# Reading a Binder Interface: Edits Against a Stress-Response A/B Barrel Domain-Containing Protein

The target is a stress-response A/B barrel domain-containing protein, and its sequence is: MPVTHILMYRFKEGVPDSRIDEHLAFIEGMRGQFDGRIDLRCGRDVRSDRRQYTHGFVMTFESAETLAAYNKADLHTELVQTFRDDVEDKVVFDSDMVTDD

The binder is a helical miniprotein of 89 residues, and it begins as: SEEEKKEEKERGRIALRLFLMFFQLYREIPEPTGEQKEQKERLREAIRRAGSKEGFEEFMRLLEEFLESLGMTMEEFKEAYARYLKEDK

A model of the two together, with the target as the first chain:
């Protein structure tokens, strides 16, 4: 059962846009580094001047096991560490795929 | 081929770690202007292609060029990162 992994971020005051863009570039560069990850998209909220969470990404994994492997990977741990110093708050949402019926 | 996929994955992994090293050491760099801004933008775009052999070579060249603009060699960069890791508590 595919799992959709969603994160939304608010960055600390004073973090420049160029540094946020570097965080997004790192996330984009992770495309293809993990077996079983199907898709990755990330970007800025189009209404970010009015939102508490201004940036986010969506990843689709083949299964909960694939997501668990991603969460344990050294590269993921390093990603989290780089975000920790710049991120004020984040929200995580994981969900199974659902049909339209 | 499977060997080509493994090499692409490894090149991408190396480039991402170098990009991370740069990011962690220079997280306090002010919003860039002029030539420095263009160099950073090119580096950010190059990371997306760094799995290919040609893209990896381009990423490495751009990184060295950017480090040179800061007065730093690749070896000095690696040494600075090693010290950063030892002092990070």
């Amino acid at each position: 059962m595919p799992v959709t992994h969603i994160l939304m971020y608010r960055f600390k005051e004073g973090v420049p846009d160029s540094r946020i863009d570097e965080h997004l570039a790192f996330i984009e560069g992770m495309r293809g580094q993990f077996d079983g990850r199907i898709d990755l998209r990330c970007g800025r909220d189009v209404r970010s001047d009015r939102r508490q969470y201004t940036h986010g990404f969506v990843m689709t994994f083949e299964s909960a096991e694939t997501l668990a492997a991603y969460n344990k990977a050294d590269l993921h741990t390093e990603l989290v560490q780089t975000f920790r110093d710049d991120v004020e708050d984040k929200v995580v949402f994981d969900s199974d795929m659902v049909t339209d019926d | 081929s499977e060997e080509e996929k493994k090499e692409e994955k490894e090149r991408g992994r190396i480039a991402l770690r170098l990009f991370l090293m740069f990011f962690q050491l220079y997280r306090e760099i002010p919003e860039p202007t002029g030539e420095q801004k263009e160099q950073k933008e090119r580096l950010r775009e190059a990371i997306r292609r760094a799995g290919s052999k040609e893209g990896f070579e381009e990423f490495m060249r751009l990184l060295e060029e950017f480090l040179e603009s800061l007065g730093m060699t690749m070896e000095e960069f690696k040494e600075a990162y090693a010290r950063y890791l030892k002092e990070d508590k």

Where does the one meet the other? On the target, the site is built mainly from two helical stretches, one running from S18 to M30 and the other including L75, E78, T82 and F83. A loop from R31 to D35 borders them. Greasy residues such as A25, F26 and L75 sit among many acids: D21, E22, E28, D35, E78 and D86.

The binder lays two helices on this surface. In helix 1, L16, F19, L20 and F23 supply greasy contacts, while K9 pairs with target D35 and R17 with target E78. In helix 2, K40 pairs with target E22, R48 pairs with target E28, and I47 rests on target A25.

The structures are computed models, and whether an edit helps or hurts binding is likewise a computer prediction that no experiment has checked. Each variant is compared with the parent sequence, meaning the best-predicted design up to that point.

## R17E

What happens if R17, in the middle of helix 1, swaps its positive charge for a negative one? The R17E variant is predicted to bind more weakly, so the parent sequence stays as it is. In the parent, R17 forms a salt bridge with target E78. Glutamate would bring a second negative charge towards that acid, which probably removes an attraction and adds a repulsion. The model of the variant is too uncertain to show where E17 ends up.

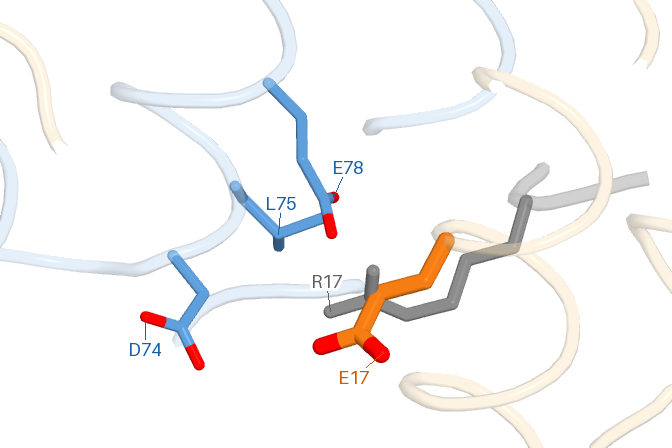
Close-up of R17E, with the old side chain in gray, the new one in orange and target residues D74, L75 and E78 in blue. The close-ups each come from a single predicted structure, whose polar contacts are dashed; the discussion ignores those that don't recur across predictions.

## K40F

K40 sits in helix 2 and forms a salt bridge with target E22. Could a flat, greasy ring do the job instead? K40F comes out behind in the prediction, and the edit is not kept. Phenylalanine has no charge and no polar group to offer E22, and that loss is a likely reason. The variant's own placement is not reliable, so its new contacts can't be read.

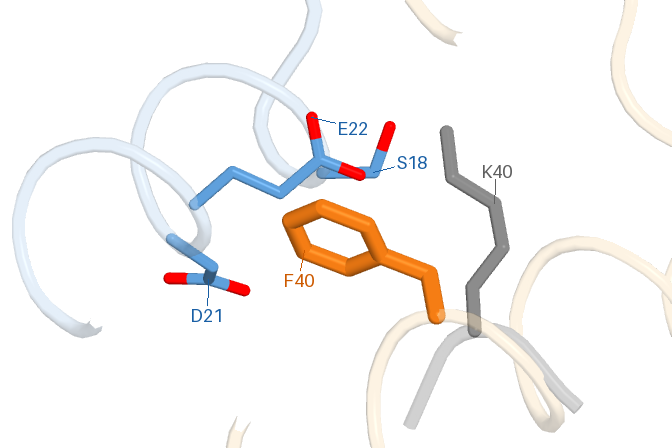
Close-up of K40F, with the variant laid onto the earlier design's pose and target residues S18, D21 and E22 shown.

## R13M + K40Y

Now take two edits at once: R13 in helix 1 becomes methionine, and K40 becomes tyrosine, a ring that carries a hydroxyl. Does the pair help? This variant is a better predicted binder, and it becomes the parent sequence.

R13 had little contact with the target. M13 makes a backbone hydrogen bond to target Q33 and rests against Q33, F34 and L75. Y40 gives up lysine's salt bridge but hydrogen-bonds to target E22 and packs against it. The binder also shifts on the surface, and K9 loses its contacts with Q33. Tyrosine can combine ring contact with a hydrogen bond, which may suit E22, but this variant alone can't divide the credit between the two edits.

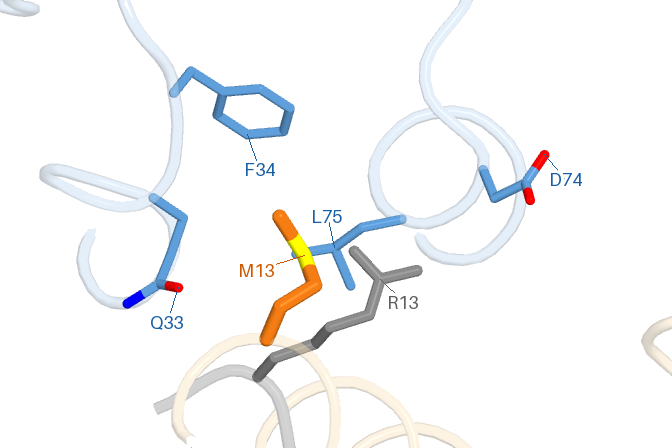
Close-up of R13M, from the variant that also carries K40Y, with target residues Q33, F34, D74 and L75.

## F19Y

F19, in helix 1, packs on target F26. What does adding a single hydroxyl to that ring do? The F19Y variant ranks far lower in the prediction, and the parent sequence keeps its phenylalanine. The edit puts a polar group on a side chain that was making a purely greasy contact, and that may be poorly tolerated in these surroundings. No trustworthy placement emerges for Y19, so the contacts cannot confirm this.

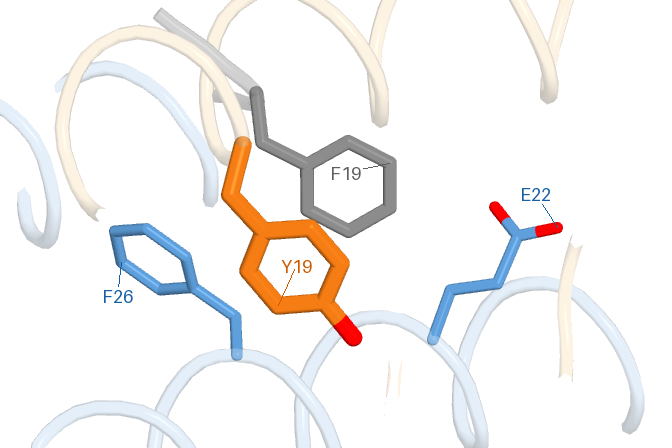
Close-up of F19Y, with target residues E22 and F26.

## F19Y + F23I

Suppose the same tyrosine arrives with a second edit, F23I, one helical turn further along. Does the company matter? This variant is predicted to bind much more tightly than the parent sequence, and both edits are carried forward.

Y19 now hydrogen-bonds to the backbone of target E22 while still packing on F26. I23 keeps the contacts with target E22, T82 and F83 but gives up the one with F26. Isoleucine is smaller than phenylalanine, so it may leave room for tyrosine to settle. F23I was not tried alone, so the gain belongs to the pair. What can be said is that F19Y's predicted effect depends on its neighbor.

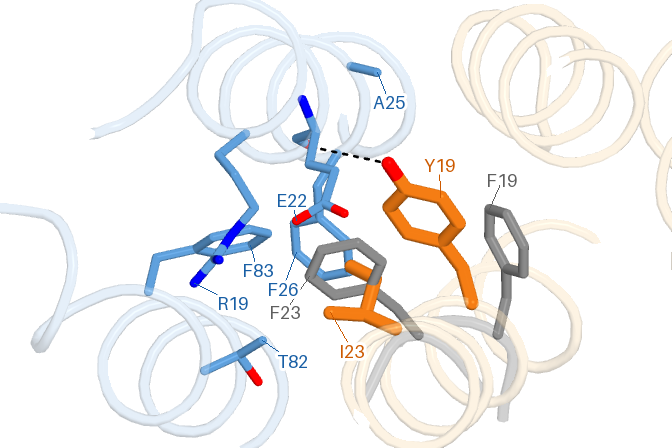
Close-up of F19Y and F23I, with target residues R19, E22, A25, F26, T82 and F83.

## M13R

Position 13 now holds methionine, which makes a backbone hydrogen bond to target Q33 and packs on target L75. What if the original arginine returns? The M13R variant ranks higher in the prediction and becomes the parent sequence.

This is surprising if one only counts contacts, because R13 hardly meets the target. Elsewhere, L20 picks up a contact with F83 and R27 loses one with R19. The contacts don't explain the gain. One possibility is that a charged side chain is more at ease than a greasy one at a sparsely covered edge.

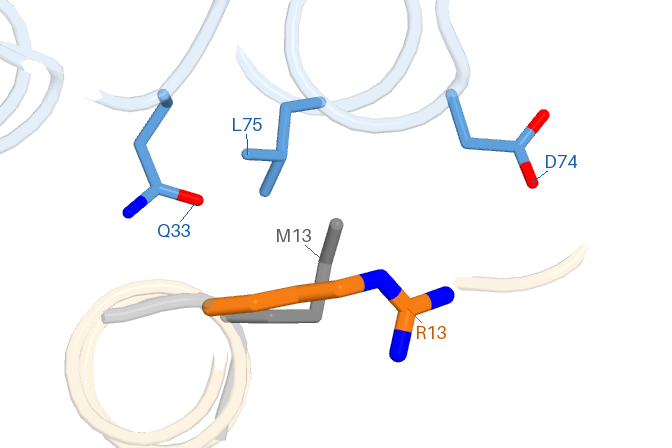
Close-up of M13R, with target residues Q33, D74 and L75.

## L20V

L20 faces the greasy heart of the site, touching target F26, E78, T82 and F83. Is there anything to gain by trimming it to valine? The L20V variant is a better predicted binder, and the edit is kept.

V20 holds on to F26, E78 and T82 and lets go of F83. Farther away, E8 now packs on target G32, while R27 loses its salt bridge with D86 and K9 its backbone hydrogen bond to Q33. With contacts both won and lost, the tally doesn't settle the matter. Perhaps the smaller side chain simply fits this spot with less crowding.

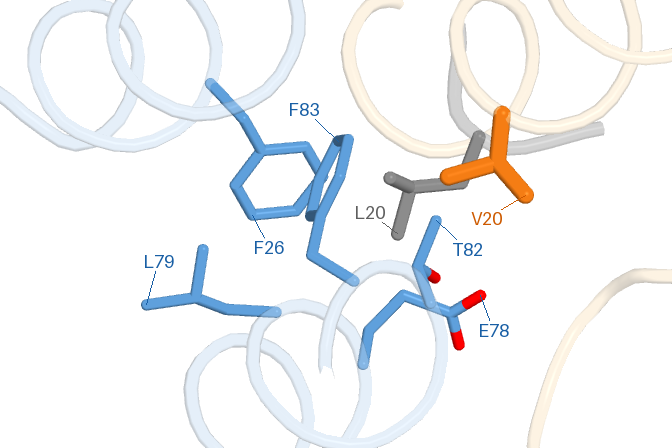
Close-up of L20V, with target residues F26, E78, L79, T82 and F83.

## Y40I

Y40 hydrogen-bonds to target E22 and to the backbone of target S18, and its ring packs on E22. Can isoleucine, greasy but with no hydroxyl, stand in? Y40I comes out far behind in the prediction, so tyrosine stays. I40 has no lasting contact with the target, and V20 also loses its contacts with E78 and T82. Isoleucine cannot make the side-chain hydrogen bonds that tyrosine makes, which probably accounts for part of the drop.

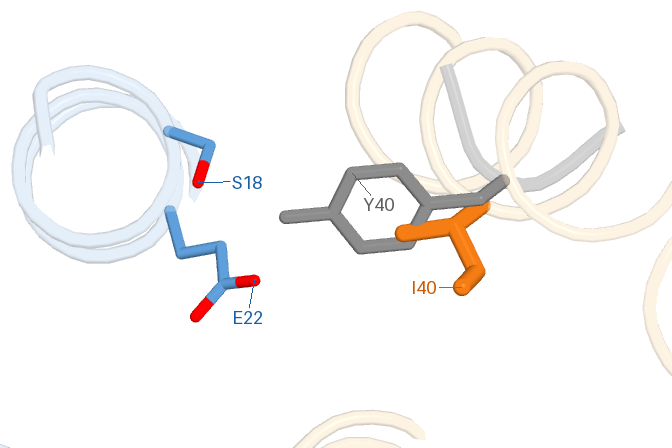
Close-up of Y40I, with target residues S18 and E22.

## R48D

R48, in helix 2, forms a salt bridge with target E28 and packs on E28 and A25. What if its charge is reversed? The R48D variant is predicted to bind far more weakly, and the parent sequence is unchanged. D48 does find a partner, a salt bridge with target R31, but the binder takes up a different pose to do so. An aspartate facing E28 would set like charges against each other, which may be why the original arrangement is abandoned.

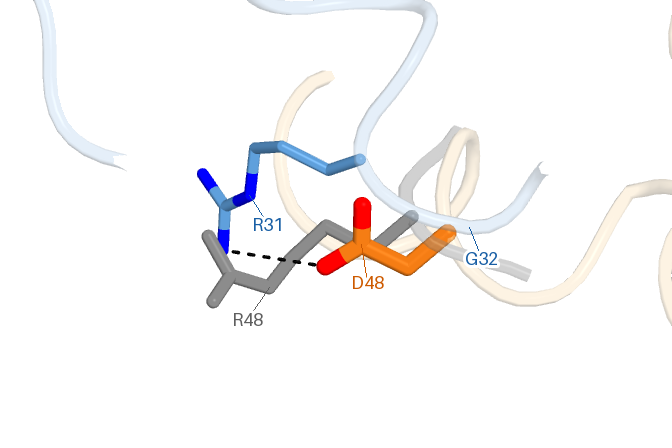
Close-up of R48D, with the old binder laid onto the new pose and target residues R31 and G32 shown.

## Y19H

Histidine is also aromatic, and it can also hydrogen-bond. Can it replace Y19? The prediction ranks Y19H far lower, and the edit is dropped. H19 still makes a hydrogen bond to target E22, but to its side chain, whereas Y19 bonds to the backbone there. The packing on E22 and F26 is gone. Histidine's ring is smaller and more polar than tyrosine's, so it is probably a weaker match for greasy F26. A few contacts gained elsewhere, such as I23 on T82, evidently don't make up for this in the prediction.

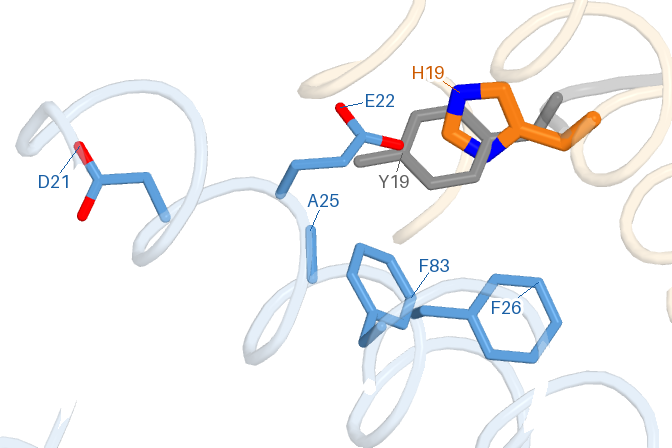
Close-up of Y19H, with target residues D21, E22, A25, F26 and F83.

## R13L + D88W

Two edits again: R13 becomes leucine, and D88, in the loop at the binder's far end, becomes tryptophan. Does more greasy surface mean more binding? This variant is a much poorer predicted binder, and neither edit is carried forward.

W88 does reach the target, packing on D74 and L75 where D88 made no lasting contact. L13, however, loses the backbone hydrogen bond that R13 makes to target Q33, E8 lets go of G32 and Q33, and Y40 loses its bond to the backbone of S18. The new contact may come at the expense of the older ones, but the variant can't show which edit does the harm.

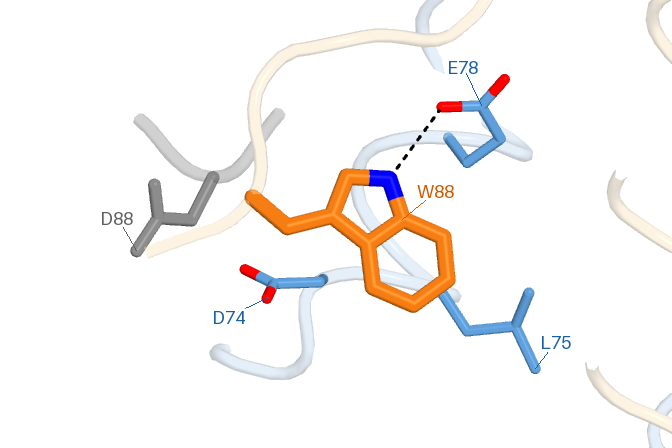
Close-up of D88W, from the variant that also carries R13L, with the old binder laid onto the new pose and target residues D74, L75 and E78 shown.

## E8V

E8, near the start of helix 1, packs on target G32 and makes a backbone hydrogen bond to target Q33. Does its charge matter? The prediction puts E8V about level with the parent sequence, which is therefore retained. V8 makes the very same contacts. A backbone hydrogen bond doesn't depend directly on which side chain is present, so the charge at this position seems to count for little.

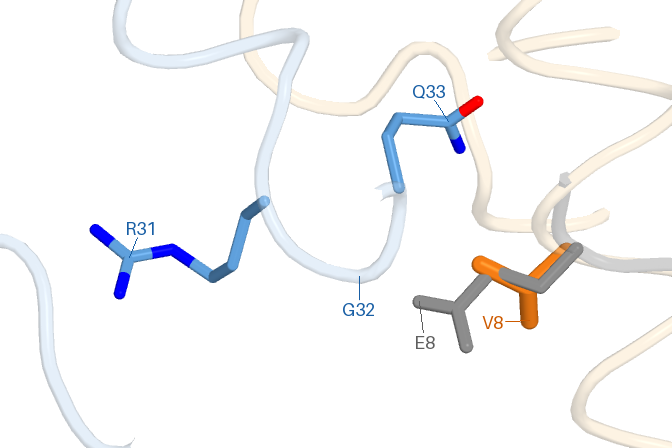
Close-up of E8V, with target residues R31, G32 and Q33.

## G12L

G12 lies in helix 1 and comes only lightly near target Q33. Is there space here for a leucine? G12L is predicted to bind far more weakly, and glycine remains. Glycine has no side chain beyond a hydrogen, so leucine adds considerable bulk where the two proteins run close, and a clash is a reasonable guess. The variant's placement is too uncertain to test that idea.

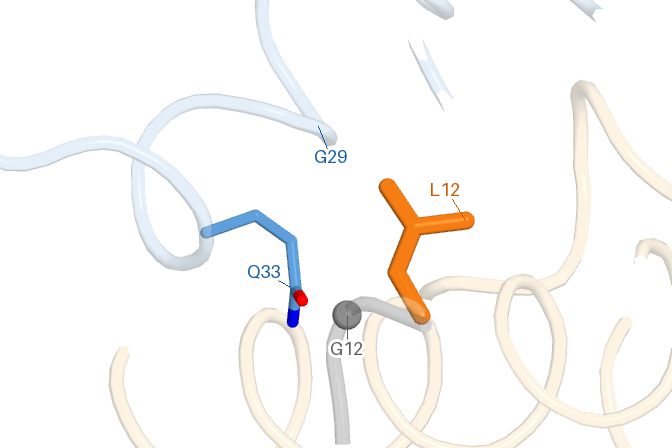
Close-up of G12L, with target residues G29 and Q33.

## R48S

Reversing the charge at position 48 has been tried. What about removing it, with a small, neutral serine? R48S falls far behind the parent sequence in the prediction, and arginine stays. S48 only grazes target E28 and G29, so both the salt bridge with E28 and the packing on A25 disappear. Serine is too short and has no charge to replace them, which is probably the main loss. E8's contacts with G32 and Q33 vanish too.

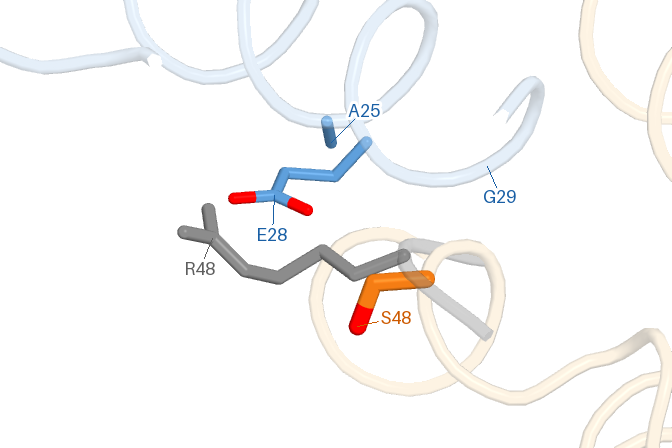
Close-up of R48S, with target residues A25, E28 and G29.

## L16M + G51S

L16, in helix 1, packs on target F26, G29, M30 and L75. G51 is in a loop near target G29 and Q33. If L16 becomes methionine and G51 becomes serine, do the new polar contacts pay? The variant ranks far lower in the prediction, and both edits are left behind.

S51 gains a hydrogen bond to the backbone of target R31 and another to Q33. M16 keeps most of leucine's contacts but loses M30, and E8 loses G32. These modest losses don't explain so large a drop, and the two edits can't be separated.

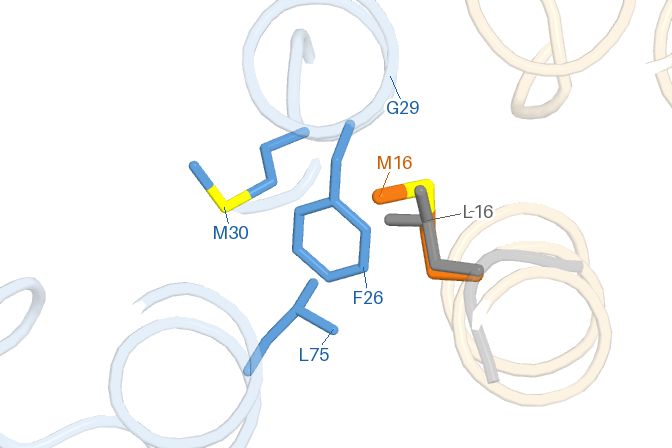
Close-up of L16M, from the variant that also carries G51S, with target residues F26, G29, M30 and L75.

## K9A

K9 stands near the start of helix 1, in a salt bridge with target D35 and packed on target Q33. How much rests on it? K9A is a far poorer predicted binder, so lysine is retained. A9 has no lasting contact with the target, and V20 loses its touch on E78. Alanine is short and uncharged, so the loss of the pairing with D35 is a likely cause.

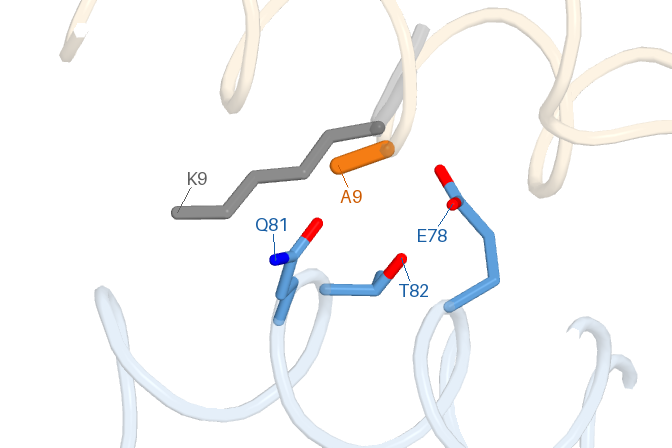
Close-up of K9A, with the old binder laid onto the new pose and target residues E78, Q81 and T82 shown.

## K9R + E87R

If a positive charge is useful at position 9, does it matter which one? Here K9 becomes arginine, and E87, in the end loop near target Q81, becomes arginine as well. This variant and the parent sequence come out about even in the prediction, and the parent is kept. R9 repeats lysine's packing on Q33 and its salt bridge with D35, as one would expect from a similar long, positive side chain. R87, like E87, hardly meets the target.

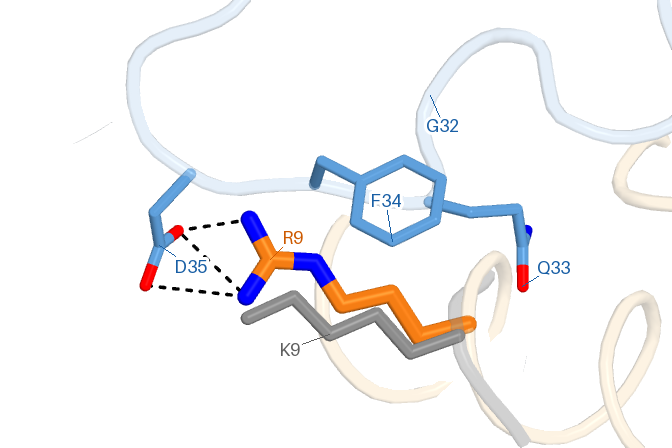
Close-up of K9R, from the variant that also carries E87R, with target residues G32, Q33, F34 and D35.

## V20N

Asparagine is not much larger than valine, but it is polar. Can it take V20's place? V20N ranks far lower in the prediction, and valine holds its position. N20 still touches target F26 and gains a hydrogen bond to E78, but it loses its packing on T82. E8 and R13 also lose their backbone hydrogen bonds to Q33. A polar group is probably costly beside greasy F26, and one new hydrogen bond does not appear to repay it.

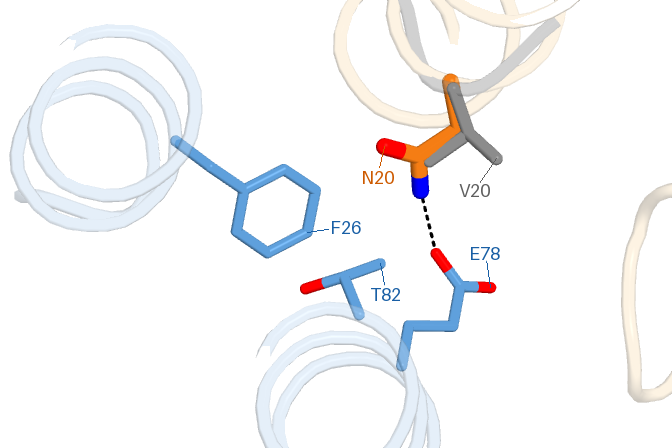
Close-up of V20N, with target residues F26, E78 and T82.

## I47A + L85E

Last, I47 in helix 2, which packs on target A25, shrinks to alanine, while L85, in the end loop near target E78, becomes glutamate. What does the pair do? The variant is predicted to bind far more weakly, and the parent sequence stands. Alanine offers less greasy surface to A25, and glutamate brings a negative charge close to E78, so either edit could plausibly hurt. The model gives no dependable pose, and nothing here tells the two apart.

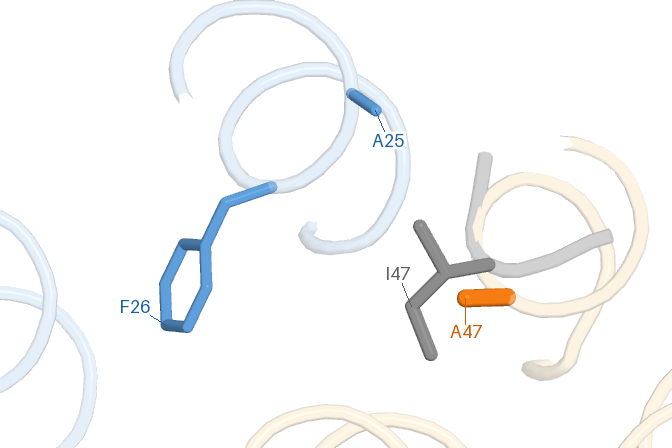
Close-up of I47A, from the variant that also carries L85E, laid onto the earlier design's pose, with target residues A25 and F26.

## The final design

Which sequence is left as the overall best? It is the one that arose with L20V. Compared with the starting design it carries F19Y, L20V, F23I and K40Y, with position 13 back to its original arginine, and it is predicted to bind far more tightly than the start: SEEEKKEEKERGRIALRLYVMFIQLYREIPEPTGEQKEQYERLREAIRRAGSKEGFEEFMRLLEEFLESLGMTMEEFKEAYARYLKEDK

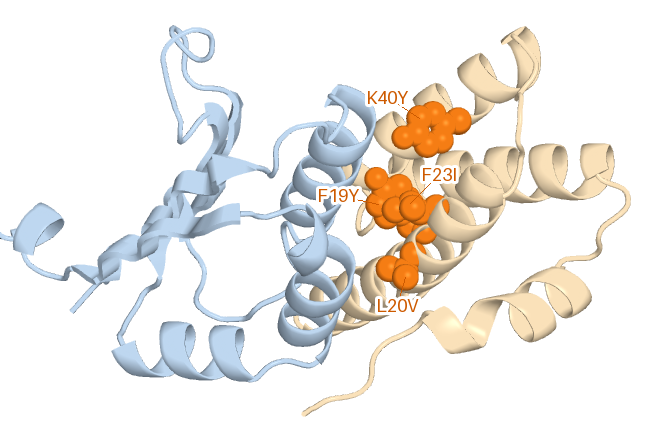
The whole final complex, with the target in pale blue, the binder in pale orange and the side chains that differ from the start as orange spheres.

## What this target wants from a binder

What do the predictions favor, taken together? First, positive charge placed opposite the target's acids. Position 9 wants a long, positive side chain facing D35: lysine and arginine look equivalent, and alanine does not serve. Position 48 wants arginine against E28, since both aspartate and serine fare badly. Position 17 favors arginine over glutamate near E78.

Second, tyrosine where a greasy patch meets a polar group. At position 40, tyrosine serves E22 and the backbone of S18, while phenylalanine and isoleucine fall short in their respective parents. At position 19, tyrosine meets both F26 and the backbone of E22, and histidine is a poor substitute. That tyrosine is favored only alongside isoleucine at position 23, so the two are best treated as a unit.

Third, a compact greasy side chain at position 20, beside F26 and T82. Valine is preferred to leucine, and asparagine is disfavored. Leucine at 16 and isoleucine at 47 also look worth keeping, though each was changed only together with another residue, so that advice is tentative.

What should be avoided? Bulk at position 12, negative charge facing E28 or E78, and the assumption that every added contact helps. Arginine at 13 outranks methionine despite touching less, and tryptophan at 88 and serine at 51 both gain contacts in variants that rank far lower. Position 8 appears tolerant, because its hydrogen bond to Q33 comes from the backbone.